The target is calmodulin-like isoform X1 from the ribbon worm Lineus longissimus, or possibly one domain of it. The binding site spans both halves of its sequence and consists largely of helices rich in methionine, leucine and phenylalanine, along with acidic residues and loops.

Target sequence: MDILRNGADQYTDEQIKEFKEAFDLFDADGNGNIDVDELGAIMKSLGKALSRKDLENMIDEVDEDKNGTIEFDEFLNLMAKNQQPEMSMKEAFDMFDKDGDGSISGVELQNAMQIMGMPMTKEEVELMVKEADMDGDGEINYEEFVTMMNSLSPDCE

The starting design is a 78-residue minibinder with two helices: PPPPSREERRERRKAELLRAQMVTQARIHRNRRRIDELRARAARGEKGGVGAKIFATATRVLYNQMKLARLKEMVAAV

All structures and binding effects here are computed, and only experiments could confirm them. Each round mutates the binder and compares it with the reference, the best design so far.

## Round 1: positions 34 and 60

Q: Binder Arg34 grazes target Asp155, while Arg60 lies against target Met87 and Met149 and forms a salt bridge with Glu157. What follows from arginine 34 to histidine plus arginine 60 to leucine?

A: The pair is predicted to be harmful and is dropped. His34 finds no steady partner. Leu60 keeps both methionines and reaches target Cys156, but the salt bridge goes and binder Tyr63 and Lys67 lose packing. These losses may add up, though neither mutation can be blamed alone.

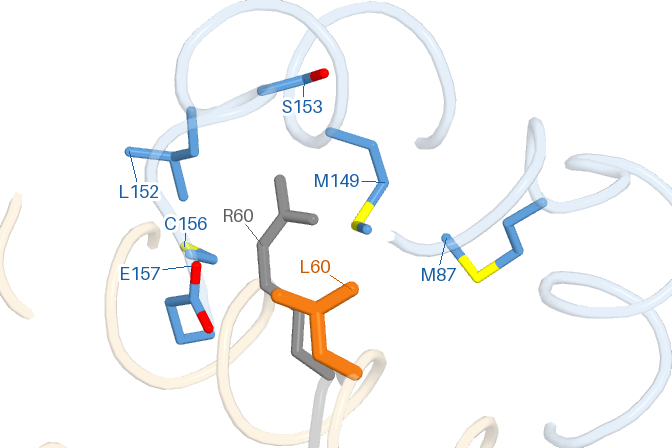
Arginine 60 to leucine near target Met87, Met149 and Glu157, with the old side chain gray, the new one orange and target residues blue. These views use one predicted model apiece and draw its polar contacts as dashes; a bond that most other predictions lack is treated as absent in the text.

## Round 2: position 18

Q: In the binder's first helix, Leu18 rests against target Leu50, Asp54 and Met58. Does leucine 18 to isoleucine matter?

A: It is predicted to be harmless, and the reference stays. Ile18 trades Asp54 for target Met43, so this greasy patch seems to accept either shape at the same size.

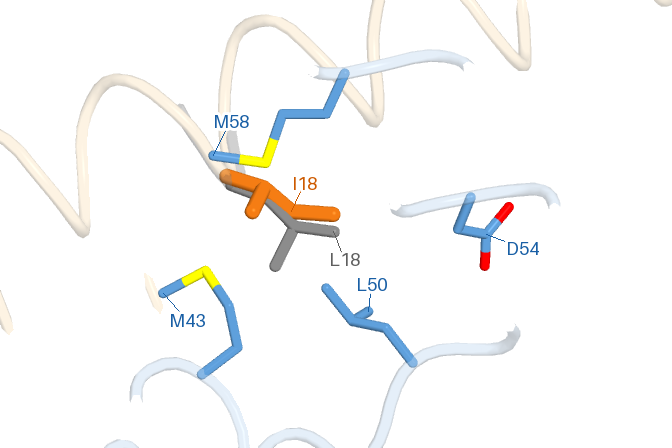
Leucine 18 to isoleucine among target Met43, Leu50, Asp54 and Met58.

## Round 3: position 22

Q: Binder Met22 nestles against target Phe26, Leu39 and Phe75. How does methionine 22 to leucine fare?

A: The prediction is a harmless swap, which is not kept. Leu22 leaves Phe75 but meets target Met43 and Met58, probably an even exchange of hydrophobic partners.

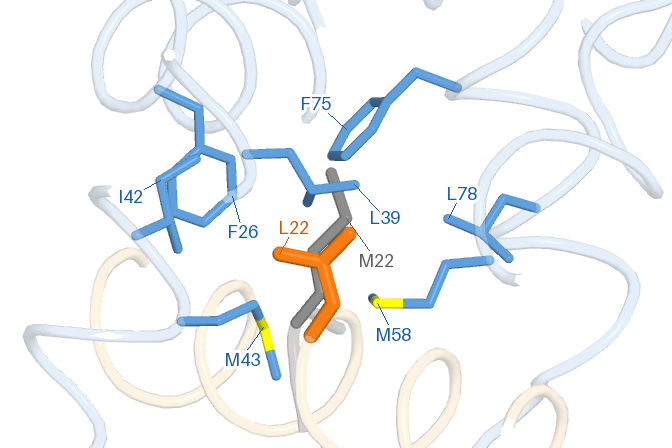
Methionine 22 to leucine with target Phe26, Leu39, Met43, Met58 and Phe75.

## Round 4: position 65

Q: In the second helix, binder Gln65 hydrogen-bonds to the backbone of target Met116. What about glutamine 65 to aspartate?

A: This is predicted to be harmless, leaving the reference in place. Asp65 only brushes Met116, against which binder Val61 now packs. The hydrogen bond appears dispensable.

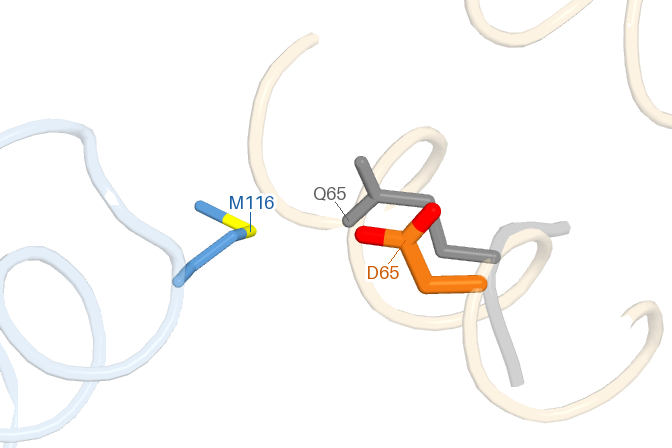
Glutamine 65 to aspartate beside target Met116.

## Round 5: position 52

Q: Near the start of the second helix, binder Ala52 makes a backbone hydrogen bond to target Glu131. What does alanine 52 to tyrosine do?

A: Tyrosine is predicted to be harmful and is discarded. No reliable bound arrangement emerges, so new contacts cannot be described. The ring may be too bulky where the backbone approaches the target so closely.

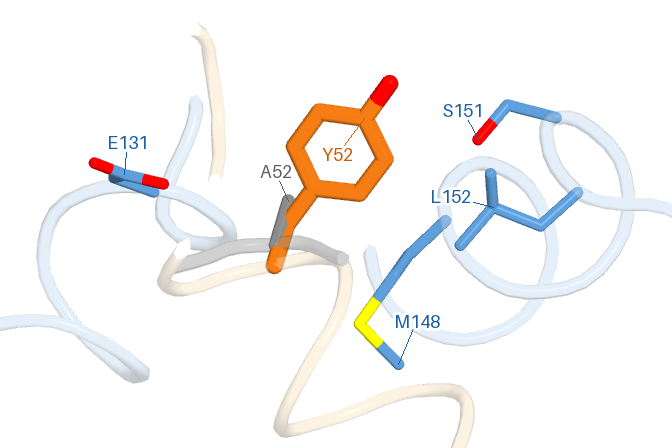
Alanine 52 to tyrosine near target Glu131, Met148 and Leu152.

## Round 6: position 34

Q: Binder Arg34 has only its faint contact with target Asp155. What happens with arginine 34 to tyrosine?

A: The mutation is predicted to be harmless and is not adopted. Like histidine, tyrosine makes no lasting target contact. This hints that position 60 mattered more in round 1.

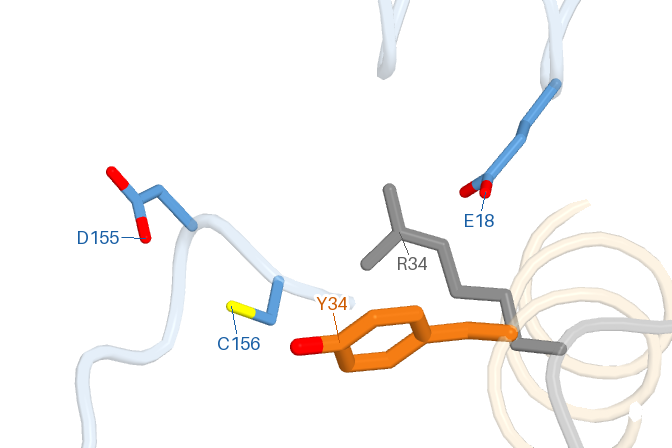
Arginine 34 to tyrosine near target Glu18, Asp155 and Cys156.

## Round 7: positions 60 and 66

Q: Binder Arg60 touches target Met87, Met149 and Glu157, and binder Met66 touches target Met95. How do arginine 60 to lysine and methionine 66 to aspartate fare together?

A: They are predicted to be harmless, so the reference stands. Asp66 still meets Met95, while Lys60 merely skims target Met87 and Ser153. The Glu157 salt bridge is gone again, so its loss alone probably does not explain round 1. Keeping a positive charge may be enough.

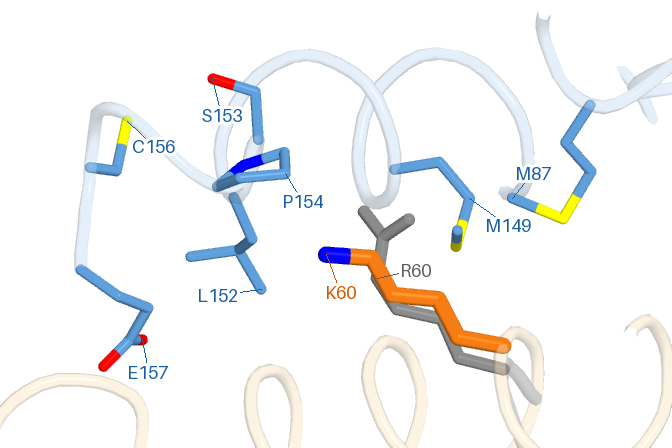
Arginine 60 to lysine near target Met87, Met149, Ser153 and Glu157.

## Round 8: positions 30 and 67

Q: Binder Arg30 forms a salt bridge with target Glu18, and binder Lys67 leans on target Gln84. What comes of arginine 30 to threonine with lysine 67 to tyrosine?

A: The combination is predicted to be helpful and becomes the reference. Thr30 touches Glu18 without a salt bridge, and Tyr67 settles on target Pro85. Aromatic rings often pack well against proline, which may contribute, but the credit belongs to the pair.

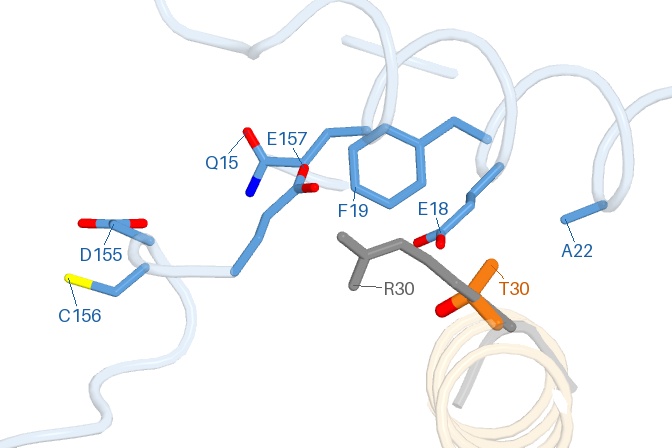
Arginine 30 to threonine near target Glu18, Phe19 and Ala22.

## Round 9: positions 18 and 39

Q: Binder Leu18 sits against target Leu50, Asp54 and Met58. Binder Arg39 contacts target Met120, bonds to the Pro119 backbone and forms a salt bridge with Glu124. What of leucine 18 to tryptophan plus arginine 39 to aspartate?

A: This pair is predicted to be very harmful and is rejected, with no trustworthy placement on the target. Tryptophan may overfill a patch that accepted isoleucine, and aspartate may repel Glu124. Either or both could be responsible.

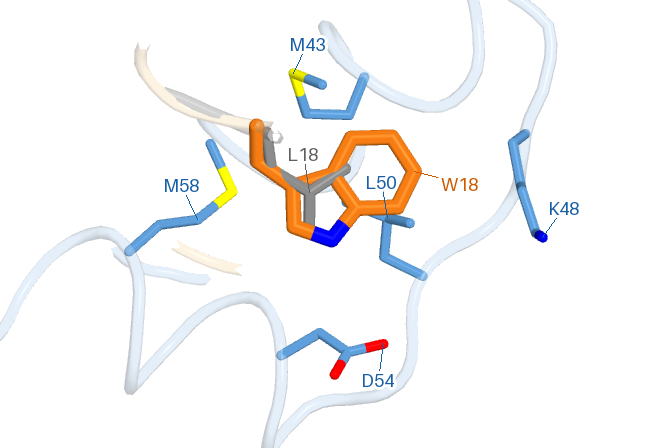
Leucine 18 to tryptophan, laid onto the earlier design's pose, among target Met43, Leu50, Asp54 and Met58.

## Round 10: position 15

Q: Binder Ala15 touches target Asn57. Does alanine 15 to methionine make a difference?

A: The longer side chain is predicted to be harmless and is not retained. It still touches just Asn57, suggesting there is room here but little hydrophobic surface to gain.

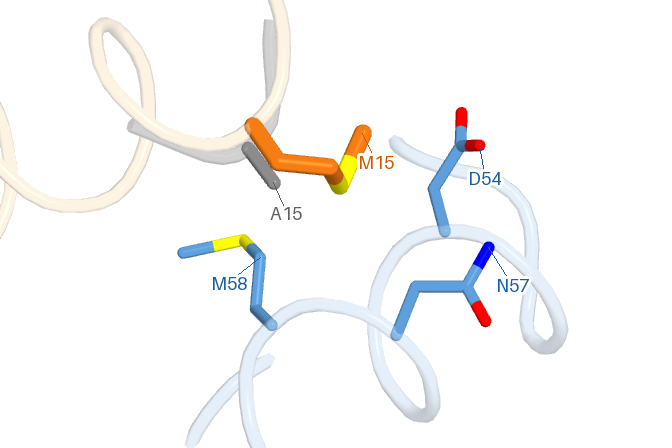
Alanine 15 to methionine beside target Asp54, Asn57 and Met58.

## Round 11: position 64

Q: Binder Asn64 hydrogen-bonds to target Gln84. How does asparagine 64 to glutamine compare?

A: Harmless is the prediction, and the reference holds. Gln64 keeps the bond and adds packing against Gln84, so either amide seems to serve.

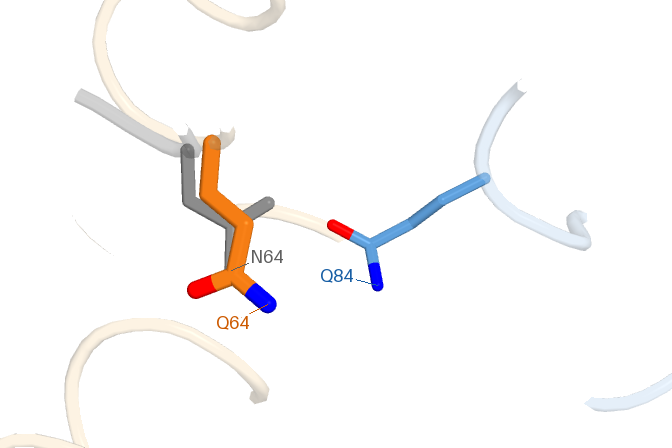
Asparagine 64 to glutamine beside target Gln84.

## Round 12: positions 21 and 37

Q: Binder Gln21 lightly touches target Met43 and Leu46, while binder Glu37 has no steady partner. What follows from glutamine 21 to methionine and glutamate 37 to arginine?

A: Together they are predicted to be helpful, and both enter the reference. Met21 packs against target Met43, Leu46 and Lys48, and binder Lys72 and Val75 also engage Lys48. Arg37 forms salt bridges with target Glu18 and Glu21. Better hydrophobic fit and better charge matching are both plausible causes.

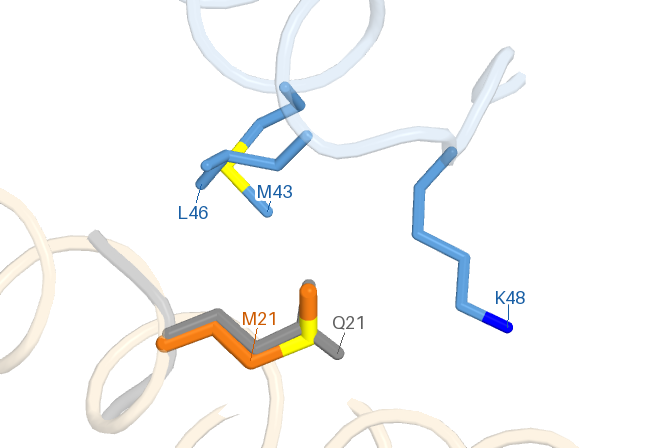
Glutamine 21 to methionine with target Met43, Leu46 and Lys48.

## Round 13: positions 30 and 55

Q: Binder Thr30 rests on target Glu18 and Phe19. Binder Phe55 occupies a pocket of target Phe96, Leu109, Met128, Ala132, Ile140, Phe145 and Met148. What about threonine 30 to asparagine with phenylalanine 55 to isoleucine?

A: These are predicted to be harmful and are set aside. Asn30 bonds to the Glu18 backbone, while Ile55 reaches only Leu109, Met128 and Met148. An underfilled pocket is the likely cost, although the mutations are not tested separately.

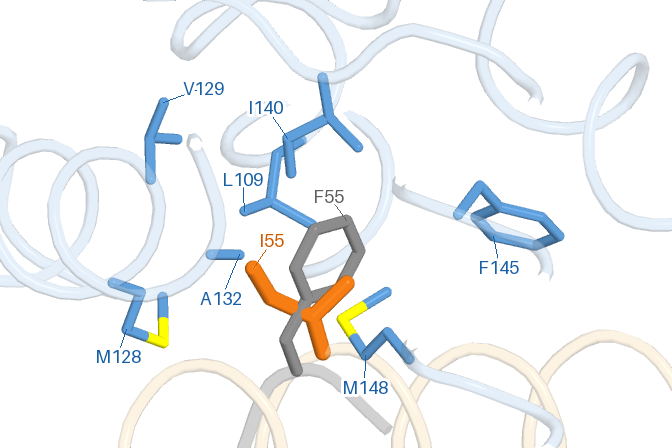
Phenylalanine 55 to isoleucine among target Leu109, Met128, Ile140, Phe145 and Met148.

## Round 14: positions 50 and 72

Q: Binder Val50 makes a backbone hydrogen bond to target Glu131, and binder Lys72 bonds to and packs against target Leu46 and Lys48. How do valine 50 to isoleucine and lysine 72 to arginine fare?

A: The pair is predicted to be harmless, with no change of reference. The hydrogen bonds persist, probably because they rely on backbone atoms and both replacements preserve the chemistry.

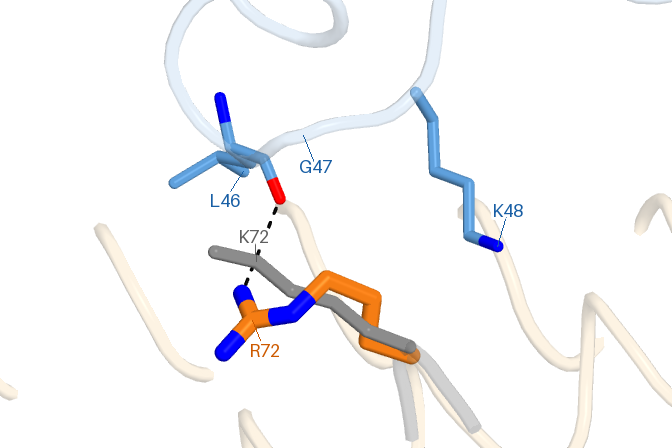
Lysine 72 to arginine beside target Leu46, Gly47 and Lys48.

## Round 15: positions 11 and 21

Q: Binder Glu11 forms a salt bridge with target Lys53, and binder Met21 covers target Met43, Leu46 and Lys48. What results from glutamate 11 to glutamine plus methionine 21 to alanine?

A: A harmless change is predicted, so Glu11 and Met21 remain. Gln11 grazes target Asn57, and Ala21 keeps only Leu46. Binder Met22 gains packing, which may compensate. The result hints, without proof, that Arg37 matters more than Met21.

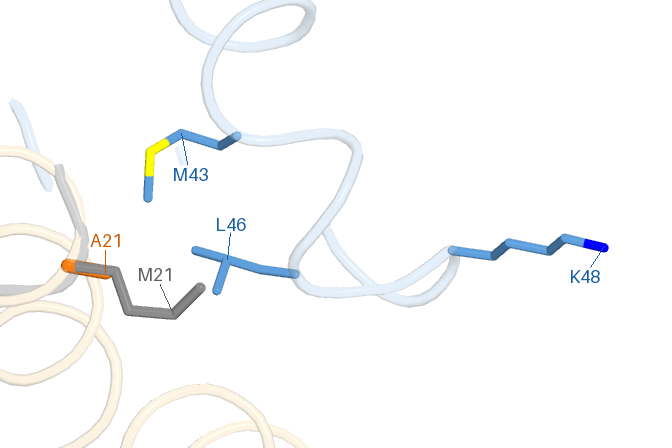
Methionine 21 to alanine near target Met43, Leu46 and Lys48.

## Round 16: positions 20 and 56

Q: Binder Ala20 is just within reach of target Asn82, and binder Ala56 lies on target Met149 and Leu152. What do alanine 20 to serine and alanine 56 to glutamine bring?

A: They are predicted to be harmless and are not carried forward. Ser20 hydrogen-bonds to Asn82, and Gln56 bonds to the target's Met148 backbone while leaving Leu152. The new bonds may only replace those these polar groups would make with water.

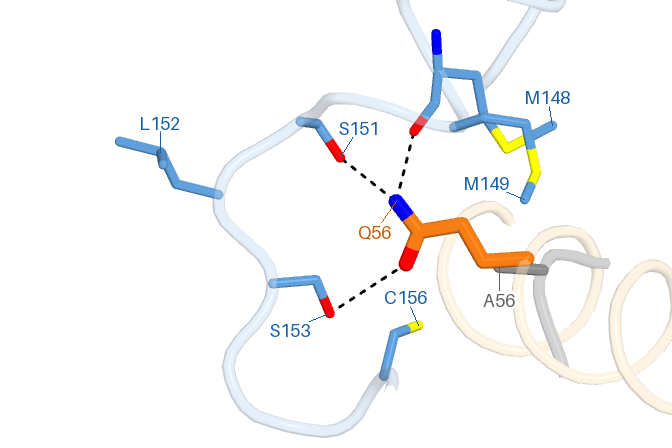
Alanine 56 to glutamine near target Met148, Met149 and Leu152.

## Round 17: positions 54 and 65

Q: Binder Ile54 packs against target Met120 and Met128, and binder Gln65 bonds to the target's Met116 backbone. What is the effect of isoleucine 54 to proline with glutamine 65 to isoleucine?

A: The effect is predicted to be harmful, and the reference is kept. Ile65 rests on Met116, but Pro54 has no stable contact, and binder Val50 loses its bond to target Glu131. Proline can distort a helix and position 65 tolerated aspartate, making Pro54 the likelier cause.

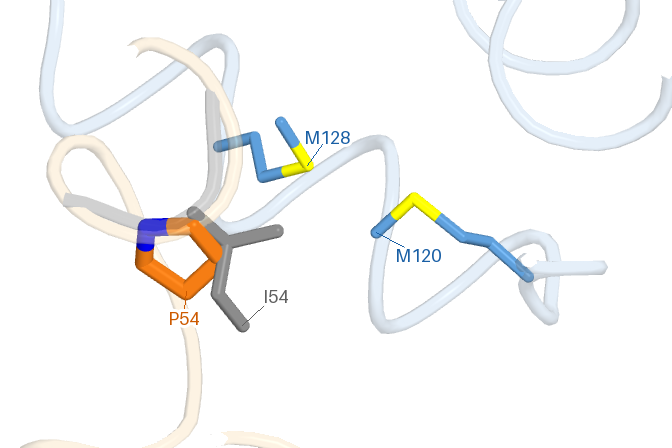
Isoleucine 54 to proline near target Met120 and Met128.

## Round 18: position 23

Q: Binder Val23 presses against target Leu78, Met79 and Asn82. How does valine 23 to alanine turn out?

A: Alanine is predicted to be helpful and joins the reference. It touches only Met79, but binder Ala26 now reaches target Phe75, and binder Arg27 regains a bond to the target's Asn82 backbone. The smaller residue may let the helix sit closer, and alanine also favors helix formation.

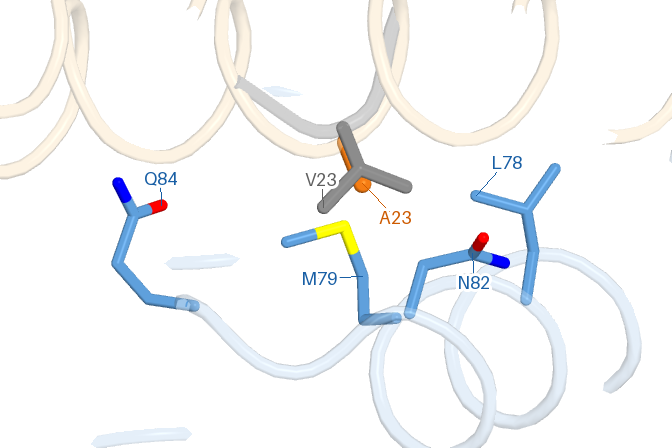
Valine 23 to alanine near target Leu78, Met79 and Asn82.

## Round 19: position 49

Q: In the loop between the helices, binder Gly49 makes glancing contact with target Glu131. What does glycine 49 to asparagine change?

A: Little changes: it is predicted to be harmless and is not kept. Asn49 makes the same faint contact, suggesting the side chain adds little to the interface.

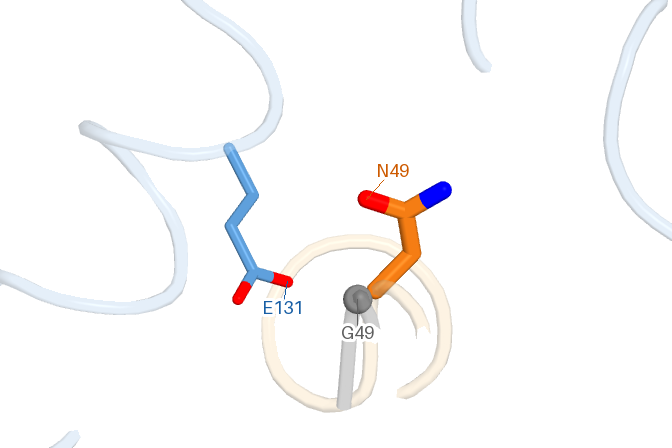
Glycine 49 to asparagine beside target Glu131.

## The resulting design

The best design overall comes from round 18 and carries Met21, Ala23, Thr30, Arg37 and Tyr67. It is predicted to be far better than the start, with a confidently modelled interface.

Final sequence: PPPPSREERRERRKAELLRAMMATQARIHTNRRRIDRLRARAARGEKGGVGAKIFATATRVLYNQMYLARLKEMVAAV

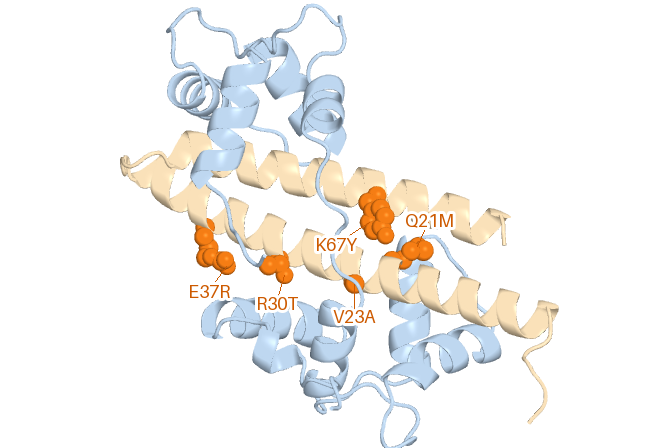
The whole final complex, with the target pale blue, the binder pale orange and side chains that differ from the start as orange spheres.

## What this target wants

The predictions favor a hydrophobic face on each binder helix. On the first, medium-sized side chains at 18 and 22 meet the patch around target Phe26, Met43 and Met58, with leucine or isoleucine suiting 18 and methionine or leucine suiting 22. Small alanine is preferred to valine at 23, the only gain traced to a single mutation.

On the second helix, the models favor a large aromatic residue at 55 in the pocket around target Phe96 and Phe145, hydrophobic Ile54 beside it, and small Ala52 where the backbone meets target Glu131. Binder Thr59 and Leu62 extend this face but are untested.

Around these faces, the favored design places binder Arg37 and Arg39 opposite target Glu18 and Glu124, keeps a positive residue at 60, and sets Tyr67 against target Pro85, although the evidence comes from paired mutations. Extra polar contacts at 20, 56 and 64 bring no predicted gain.

The predictions argue against tyrosine at 52 and, less certainly because each came with another mutation, against tryptophan at 18, aspartate at 39, proline at 54, isoleucine at 55 and leucine at 60.